Reshaping a minibinder for a Cytophagales helix-turn-helix protein

The target, a helix-turn-helix domain-containing protein from Cytophagales: MITIQKPIRTEAEYDEALVELDKVWEAKMHTPEGDLKEVLVLLIDDYENKHHPILPLSPVEAIKYQMEERGLSQQDVAPYFGGKNRVSEVLNGKRGLTLKMVRDISKHLNIPPAVLLSI

The starting binder, 92 residues long: RRERRRDLRKFIQLIRKILLRFQDDDGDVDVRRLRRLMRRLIRILRDDDDDDDEEEDEDADEVVELLQFPEFQLSFQERVQIKFFPRRLRRR

The predicted pose of the binder on its target:
């Protein structure tokens, strides 16, 4: 038998759902509490996607993160952008990525091209 | 303080979305450990006590370490995002 549940429509209902989820978080599969956990997670996920979305990385954010992670300076990555001045312009949002840049940056900074193309 | 709690909420959101893909609770020690750590982070989020910052940072670092295991199959964006949030939780 399927129990009808209501969607979460307010922040107060969302906070309450999080409290209820904590109570059943470790419930085992195929128990009434486990079923409640599964439903709560679906309802909470739906509300979060609409009201607290986790935004995708921008190309600039991905590039900056990989440079920091690998300890690379703008000089170190300049060949992939076609010059040090172009690195600064791209990272400040003043210049877009060409397809050549996408290929070189993806290959040498290990960033999927889809992230650099925003797809 | 509001920024830190907002960042923690987003971190927990991300981990919950990843765990949706691994709802089987019977066999994976790493998945069970991750669920336990996430429960601790959720409790910290609900408490208005800022004295938990050091414990929060330690639990968040362990979550990131566990998620590096290949079994979780994180996308590039997920891997960057999970590492990004603990850095924001650490105020140095």
């Amino acid at each position: 038998m399927i129990t009808i549940q209501k969607p979460i429509r307010t922040e107060a209902e969302y906070d309450e759902a999080l409290v209820e989820l904590d109570k059943v978080w470790e419930a085992k599969m195929h128990t009434p509490e486990g079923d409640l956990k599964e439903v709560l997670v679906l309802l909470i996920d739906d509300y979060e996607n609409k009201h607290h979305p986790i935004l995708p990385l921008s190309p600039v954010e991905a590039i900056k993160y990989q440079m920091e992670e690998r300890g690379l300076s703008q000089q170190d990555v300049a060949p992939y952008f076609g010059g040090k001045n172009r690195v600064s312009e791209v990272l400040n949002g003043k210049r877009g990525l060409t397809l050549k840049m996408v290929r070189d940056i993806s290959k040498h900074l290990n960033i999927p091209p889809a992230v650099l193309l925003s797809i | 303080r509001r920024e830190r709690r907002r960042d923690l909420r987003k971190f927990i959101q991300l981990i919950r979305k990843i765990l949706l893909r691994f709802q089987d609770d019977d066999g994976d020690v790493d998945v069970r450990r991750l669920r336990r750590l996430m429960r601790r982070l959720i409790r910290i989020l609900r408490d208005d006590d800022d004295d938990d910052d050091e414990e929060e940072d330690e639990d968040a670092d362990e979550v990131v370490e566990l998620l590096q295991f290949p079994e979780f199959q994180l996308s590039f964006q997920e891997r960057v995002q999970i590492k990004f949030f603990p850095r924001r939780l650490r105020r140095r």

Binder helices 1 and 2 meet an acidic target surface, including Asp22, Asp45 and Glu48, and flank the target's Trp25. Helix 4 covers a more hydrophobic target patch around Leu57, Tyr65 and Ile111.

All structures and effects here come from a prediction model, with nothing measured in a lab. Each mutant is made from the baseline, the best binder so far.

Q: Binder Gln13 touches target Glu48, His52 and Ile54, Asp24 grazes target Met29, and Phe76 sits in the hydrophobic patch. What does Gln13Leu + Asp24His + Phe76Thr do?

A: It is predicted to weaken binding greatly. The model cannot place the mutant reliably. Losing the aromatic ring may contribute, but the replacements cannot be separated.

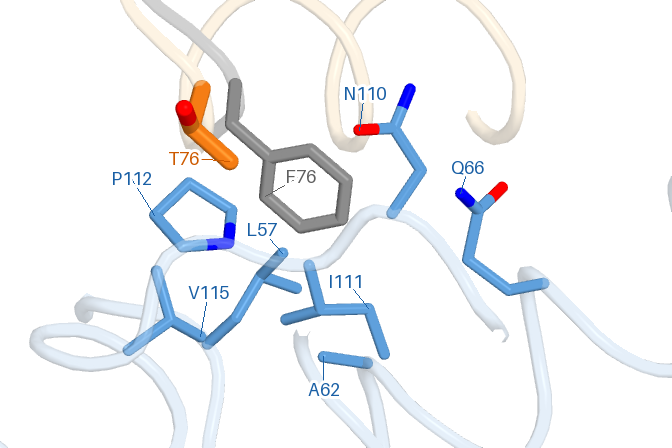
Phe76Thr overlaid on the baseline pose near target Leu57 and Ile111, with the old side chain gray, the new one orange and target residues blue. Only one of the repeated predictions is pictured each time, with dashes for its possible hydrogen bonds; the discussion ignores those that don't recur across predictions.

Q: What about Gln13Glu + Arg46Phe + Gln77Tyr? The old residues touch, respectively, target Glu48, the target's Leu18, Val19 and Asp22, and its Pro56 and Leu57.

A: This mutant is far less likely to bind, by the model. No dependable pose emerges, perhaps partly because the binder loses positive charge and gains negative charge opposite target acids.

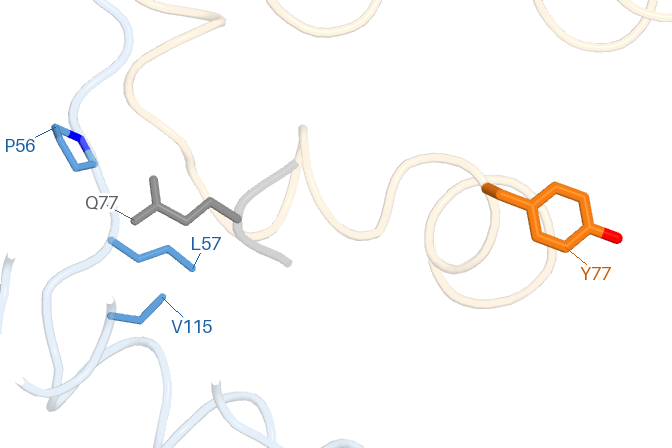
Gln77Tyr overlaid on the baseline pose, with target Pro56, Leu57 and Val115.

Q: Binder Lys83 rests against target Tyr65. How does Lys83Gln fare?

A: The predicted effect is neutral. Glutamine keeps that contact, which apparently needs no charge.

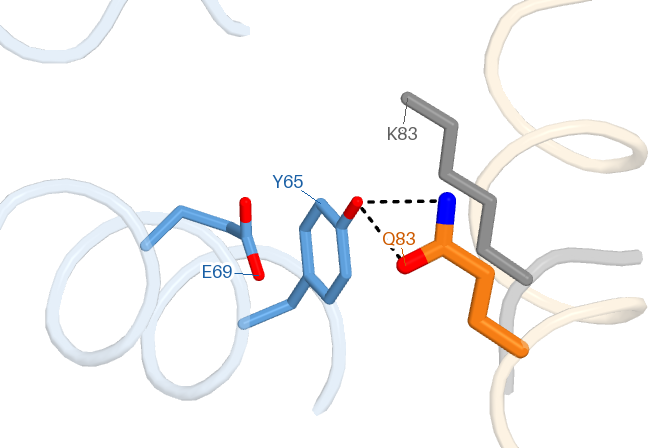
Lys83Gln with target Tyr65 and Glu69.

Q: Binder Gln13 lies against target Glu48 and Ile54 and hydrogen-bonds to the target's His52 backbone. What follows from Gln13Ile?

A: Predicted binding hardly changes. Isoleucine keeps the packing without the hydrogen bond, suggesting that this bond is dispensable.

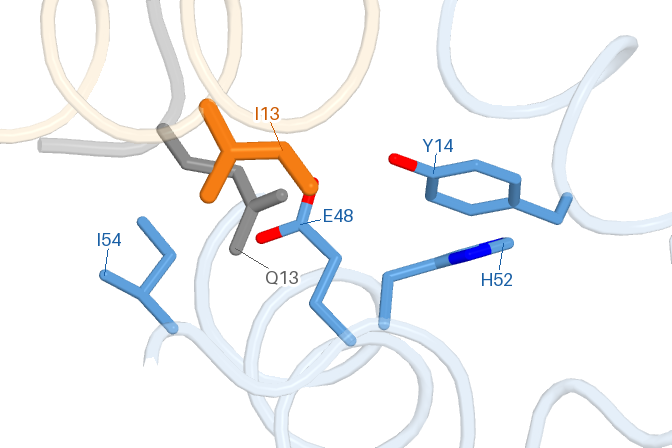
Gln13Ile with target Glu48, His52 and Ile54.

Q: Binder Arg35 meets target Trp25 through packing and a backbone hydrogen bond, and lies near target Lys37. What does Arg35Ser do?

A: The modelled interaction gets much stronger, and this mutant becomes the baseline. Serine hydrogen-bonds to Trp25, binder Leu20 now reaches that ring, and binder Lys83 pairs with target Glu69. A small polar side chain probably helps by removing the repulsion from Lys37.

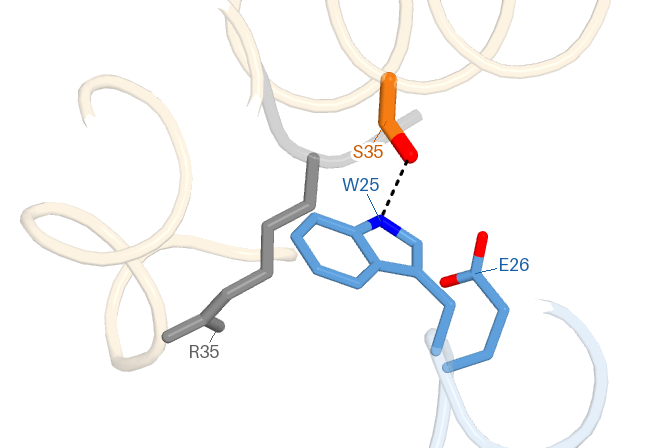
Arg35Ser with target Trp25 and Glu26.

Q: Binder Lys17 pairs with target Asp45 and Glu48, Ile42 skims target Asp22, and Val80 touches target Leu57 and Tyr65. What comes of Lys17Arg + Ile42Trp + Val80Ala?

A: The predicted effect is positive, and all three join the baseline. Arginine keeps the salt bridges and adds a hydrogen bond to target Asn49, tryptophan covers target Leu18, Val19 and Asp22, and alanine retains valine's partners. Wider hydrogen bonding and a larger buried surface could both help, though no replacement is isolated.

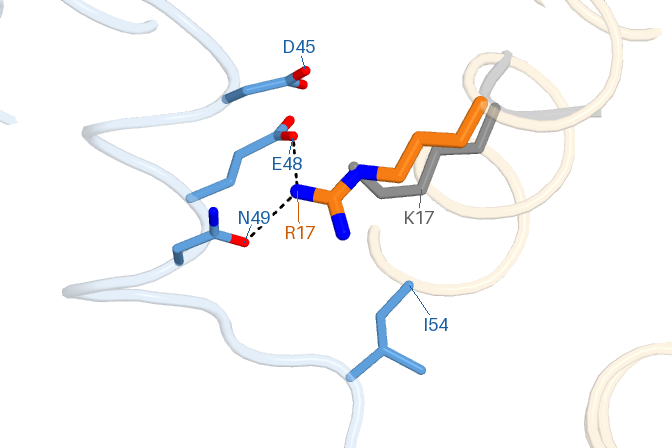
Lys17Arg with target Asp45, Glu48 and Asn49.

Q: Binder Gln13 still meets target His52 and Ile54, Gln23 brushes target Lys37, and Arg87 pairs with target Glu68. How does Gln13Phe + Gln23Tyr + Arg87Asn fare?

A: The predicted effect is strongly negative. Phenylalanine lies against target Ile44, Asp45 and Glu48, tyrosine reaches target Met29, and asparagine has no lasting partner. Binder Arg17 loses its bridge to Glu48, so disrupted charge pairing may be responsible.

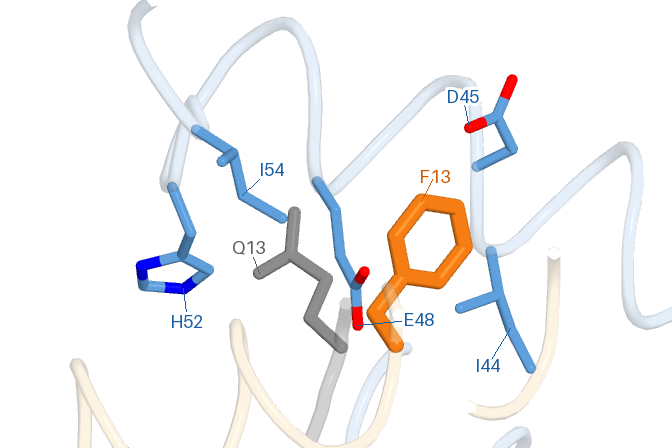
Gln13Phe with target Ile44, Asp45 and Glu48.

Q: Binder Gln81 hydrogen-bonds to the target's Leu55 backbone and touches its Leu57. What happens with Gln81Val?

A: The modelled interaction gets weaker. Valine holds neither contact, probably because it is too short to reach.

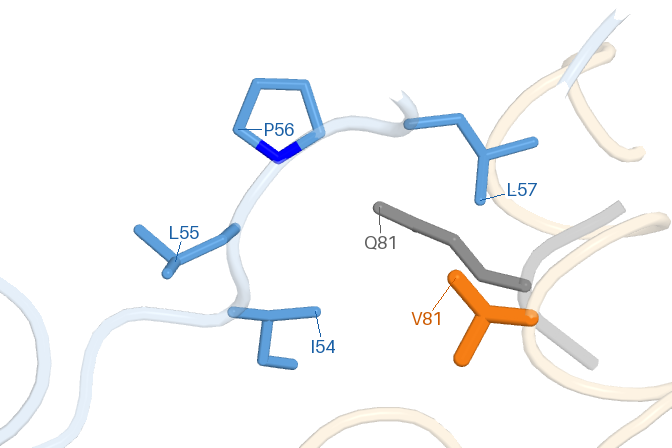
Gln81Val with target Leu55 and Leu57.

Q: Binder Met38 leans on target Trp25. What does Met38Tyr change?

A: Very little in predicted binding. Tyrosine also meets Trp25, so either side chain seems to supply adequate packing.

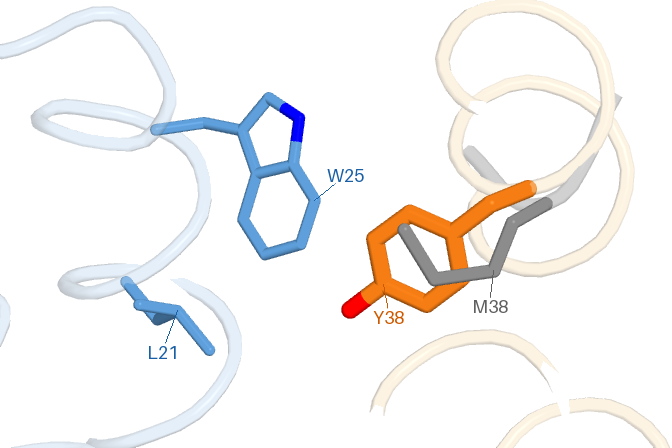
Met38Tyr with target Leu21 and Trp25.

Q: Binder Lys10 hydrogen-bonds to the backbone of target Pro53. What about Lys10Arg?

A: The mutant is about as likely to bind, by the model. Arginine keeps the bond and adds contacts with target His52 and Ile54, which bring no evident benefit.

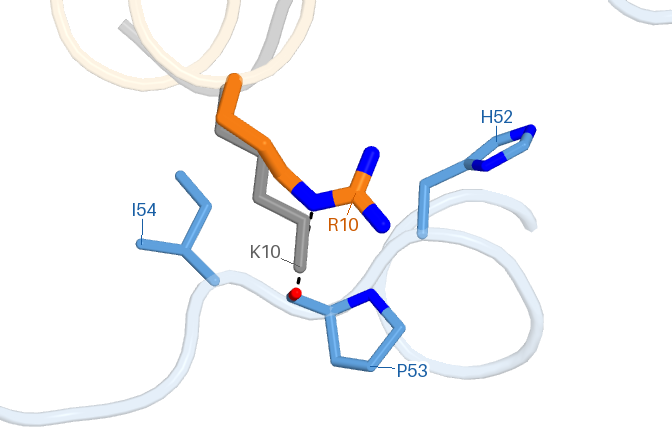
Lys10Arg with target His52, Pro53 and Ile54.

Q: How does Gln23Glu + Met38Tyr + Arg87Lys fare, where the old residues respectively graze target Lys37, touch target Trp25 and pair with target Glu68?

A: The modelled interaction holds steady. Glutamate stays peripheral, while tyrosine and lysine keep the old partners, which likely explains the tolerance.

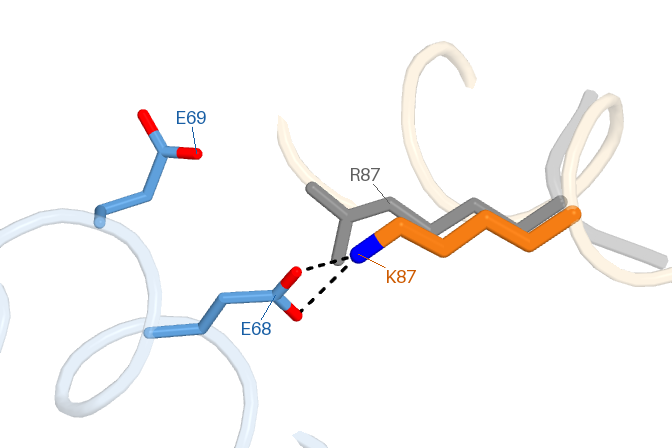
Arg87Lys with target Glu68 and Glu69.

Q: Binder Lys10 and Gln77 bond to the target backbone at Pro53 and Leu57, while binder Arg39 bridges target Asp22 and Glu26. What does Lys10Leu + Arg39Gln + Gln77Glu do?

A: Binding is predicted to weaken sharply, and the binder's placement becomes uncertain. Removing two positive charges and adding a negative one plausibly suits this acidic site poorly.

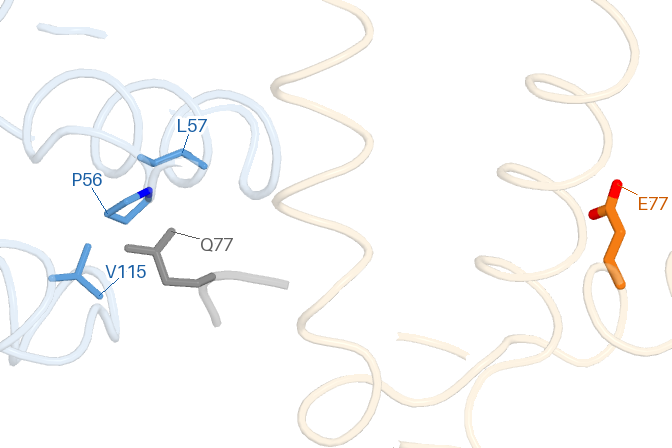
Gln77Glu overlaid on the baseline pose, with target Pro56, Leu57 and Val115.

Q: Binder Gln68, in helix 3, has no regular target partner. What follows from Gln68Arg?

A: The predicted effect is negligible. Arginine only brushes target Glu69, presumably too lightly to matter.

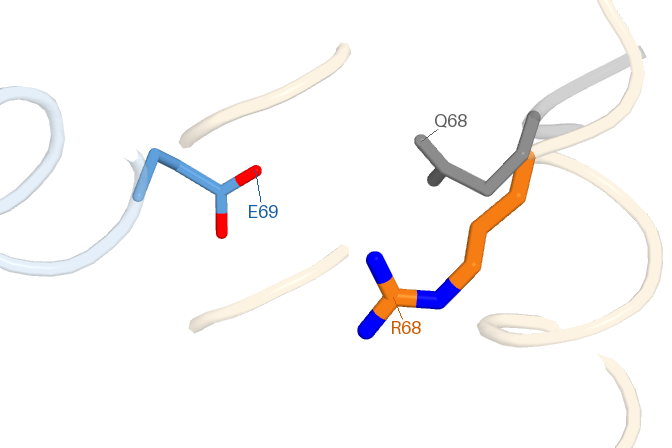
Gln68Arg with target Glu69.

Q: Binder Arg9 touches target His52, Leu14 skims target Ile54, and Phe76 occupies the hydrophobic patch. What comes of Arg9Ser + Leu14Ala + Phe76Tyr?

A: The modelled interaction gets far weaker. The binder shifts, and both shortened residues lose touch with the target. Tyrosine bonds to the target's Ala62 backbone but leaves its Pro112 and Val115. Lost helix 1 packing or the added hydroxyl could be to blame.

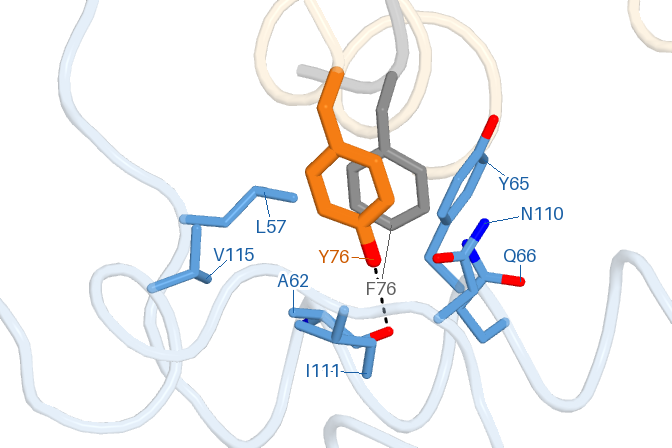
Phe76Tyr with target Ala62, Tyr65 and Ile111.

Q: Binder Phe76 nestles among target Ala62, Tyr65, Ile111, Pro112 and Val115. What does Phe76Ile do alone?

A: It is predicted to weaken binding. Isoleucine reaches only target Tyr65 and Gln66, suggesting that the patch needs the ring's size and shape as well as its hydrophobicity.

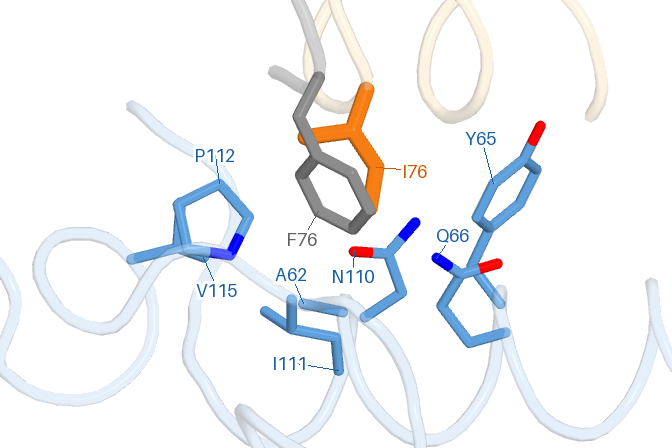
Phe76Ile with target Tyr65, Gln66 and Ile111.

Q: Binder Arg16 meets target Trp25 and Glu48, Phe76 fills the patch, and Gln81 bonds to target Leu55. What about Arg16Tyr + Phe76Tyr + Gln81Glu?

A: By the model, this mutant is much less likely to bind, and it has no convincing pose. Removing a salt-bridging arginine, adding an acid and making the ring more polar may all contribute.

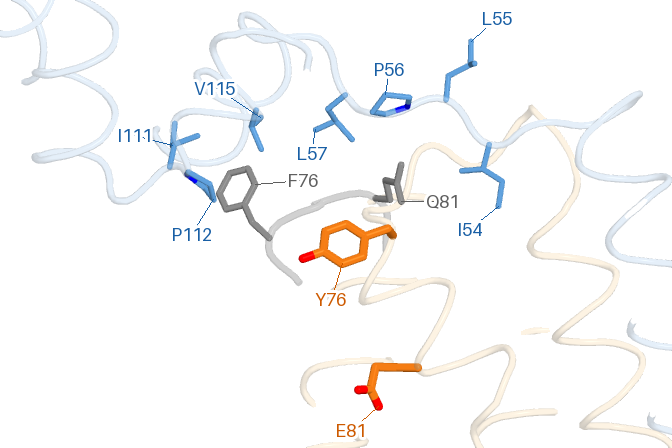
Phe76Tyr + Gln81Glu overlaid on the baseline pose, with target Leu55, Leu57 and Ile111.

Q: Binder Arg17 pairs with target Asp45 and Glu48, Leu19 touches target Trp25, and Ala80 meets target Leu57 and Tyr65. How does Arg17Glu + Leu19Tyr + Ala80Ser fare?

A: The predicted effect is large and negative. The model settles on no reliable arrangement. Glutamate facing target acids is a likely cause, though it is not tested alone.

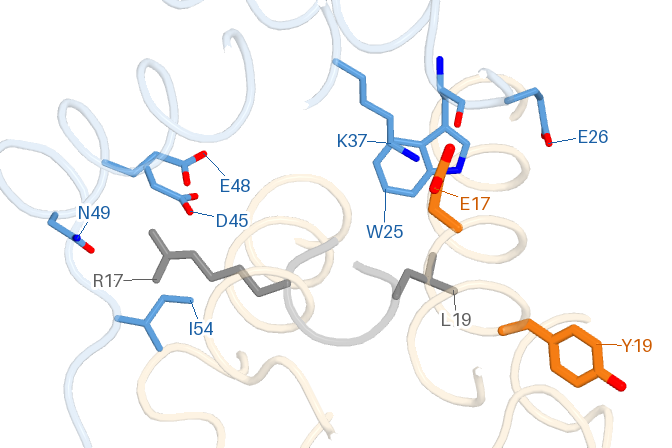
Arg17Glu + Leu19Tyr overlaid on the baseline pose, with target Trp25, Asp45 and Glu48.

Q: Binder Trp42 covers target Leu18, Val19 and Asp22, Gln81 meets target Leu55 and Leu57, and Arg87 pairs with target Glu68. What does Trp42Phe + Gln81Leu + Arg87Lys do?

A: Predicted binding stays level. Phenylalanine and lysine keep the old partners. Leucine loses the backbone bond but, unlike valine, still reaches Leu57, so reach may matter most at binder position 81.

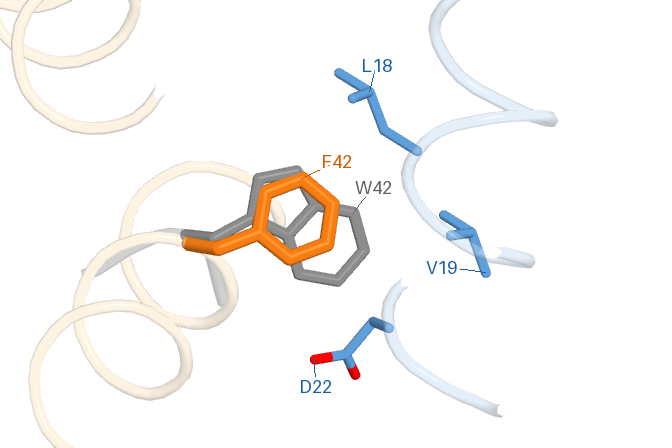
Trp42Phe with target Leu18, Val19 and Asp22.

Q: Binder Gln13 meets target Glu48, His52 and Ile54, Arg17 engages target Asp45, Glu48 and Asn49, and Phe76 fills the patch. What follows from Gln13Ala + Arg17Lys + Phe76Gly?

A: The mutant is less likely to bind, by the model. Lysine keeps the salt bridges but loses Asn49, alanine and glycine scarcely reach the target, and binder Ala80 loses its contacts. Reduced packing is a plausible reason.

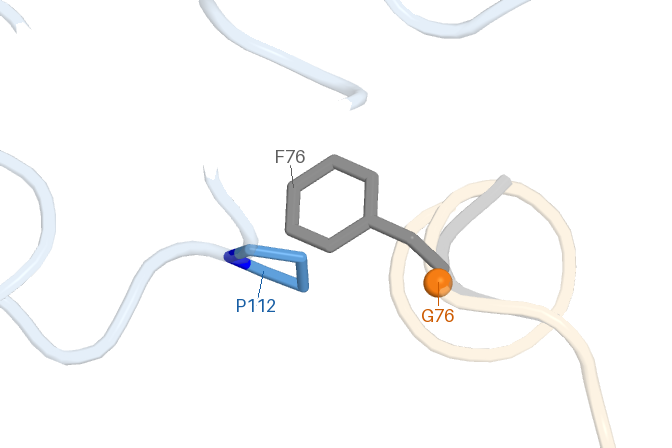
Phe76Gly near target Pro112, with the baseline binder overlaid on the mutant's pose.

The best design overall carries Lys17Arg + Arg35Ser + Ile42Trp + Val80Ala and is far more likely to bind than the starting binder, by the model.

Its sequence: RRERRRDLRKFIQLIRRILLRFQDDDGDVDVRRLSRLMRRLWRILRDDDDDDDEEEDEDADEVVELLQFPEFQLSFQERAQIKFFPRRLRRR

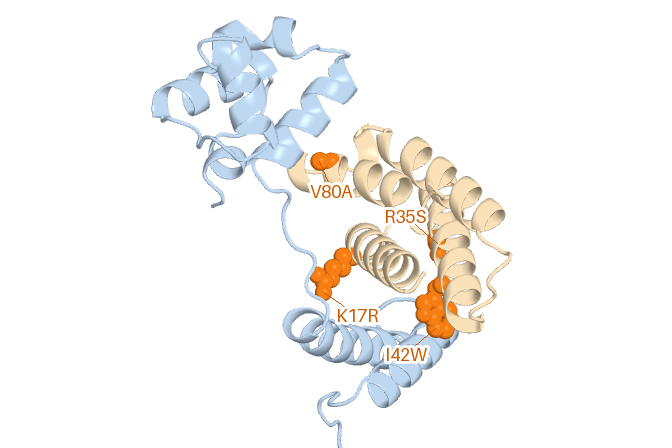
The final complex, with the target pale blue, the binder pale orange and side chains that differ from the start as orange spheres.

The predictions favor a binder that meets this target's acids with positive side chains: binder Arg16 and Arg17 at the target's Asp45 and Glu48 cluster, and binder Arg39 and Arg43 around target Asp22. Beside target Trp25, they favor a small polar serine at binder position 35, with packing from positions 19, 20 and 38. An aromatic residue at binder position 42 appears to suit target Leu18 and Val19.

On binder helix 4, they favor phenylalanine at 76 and a side chain at 81 long enough to reach target Leu57, while alanine suffices at 80 and either arginine or lysine serves at 87. They disfavor arginine at 35, near target Lys37, as well as isoleucine at 76 and valine at 81. Judging from combined replacements only, they also disfavor trading the interface's positive charges for neutral or acidic residues.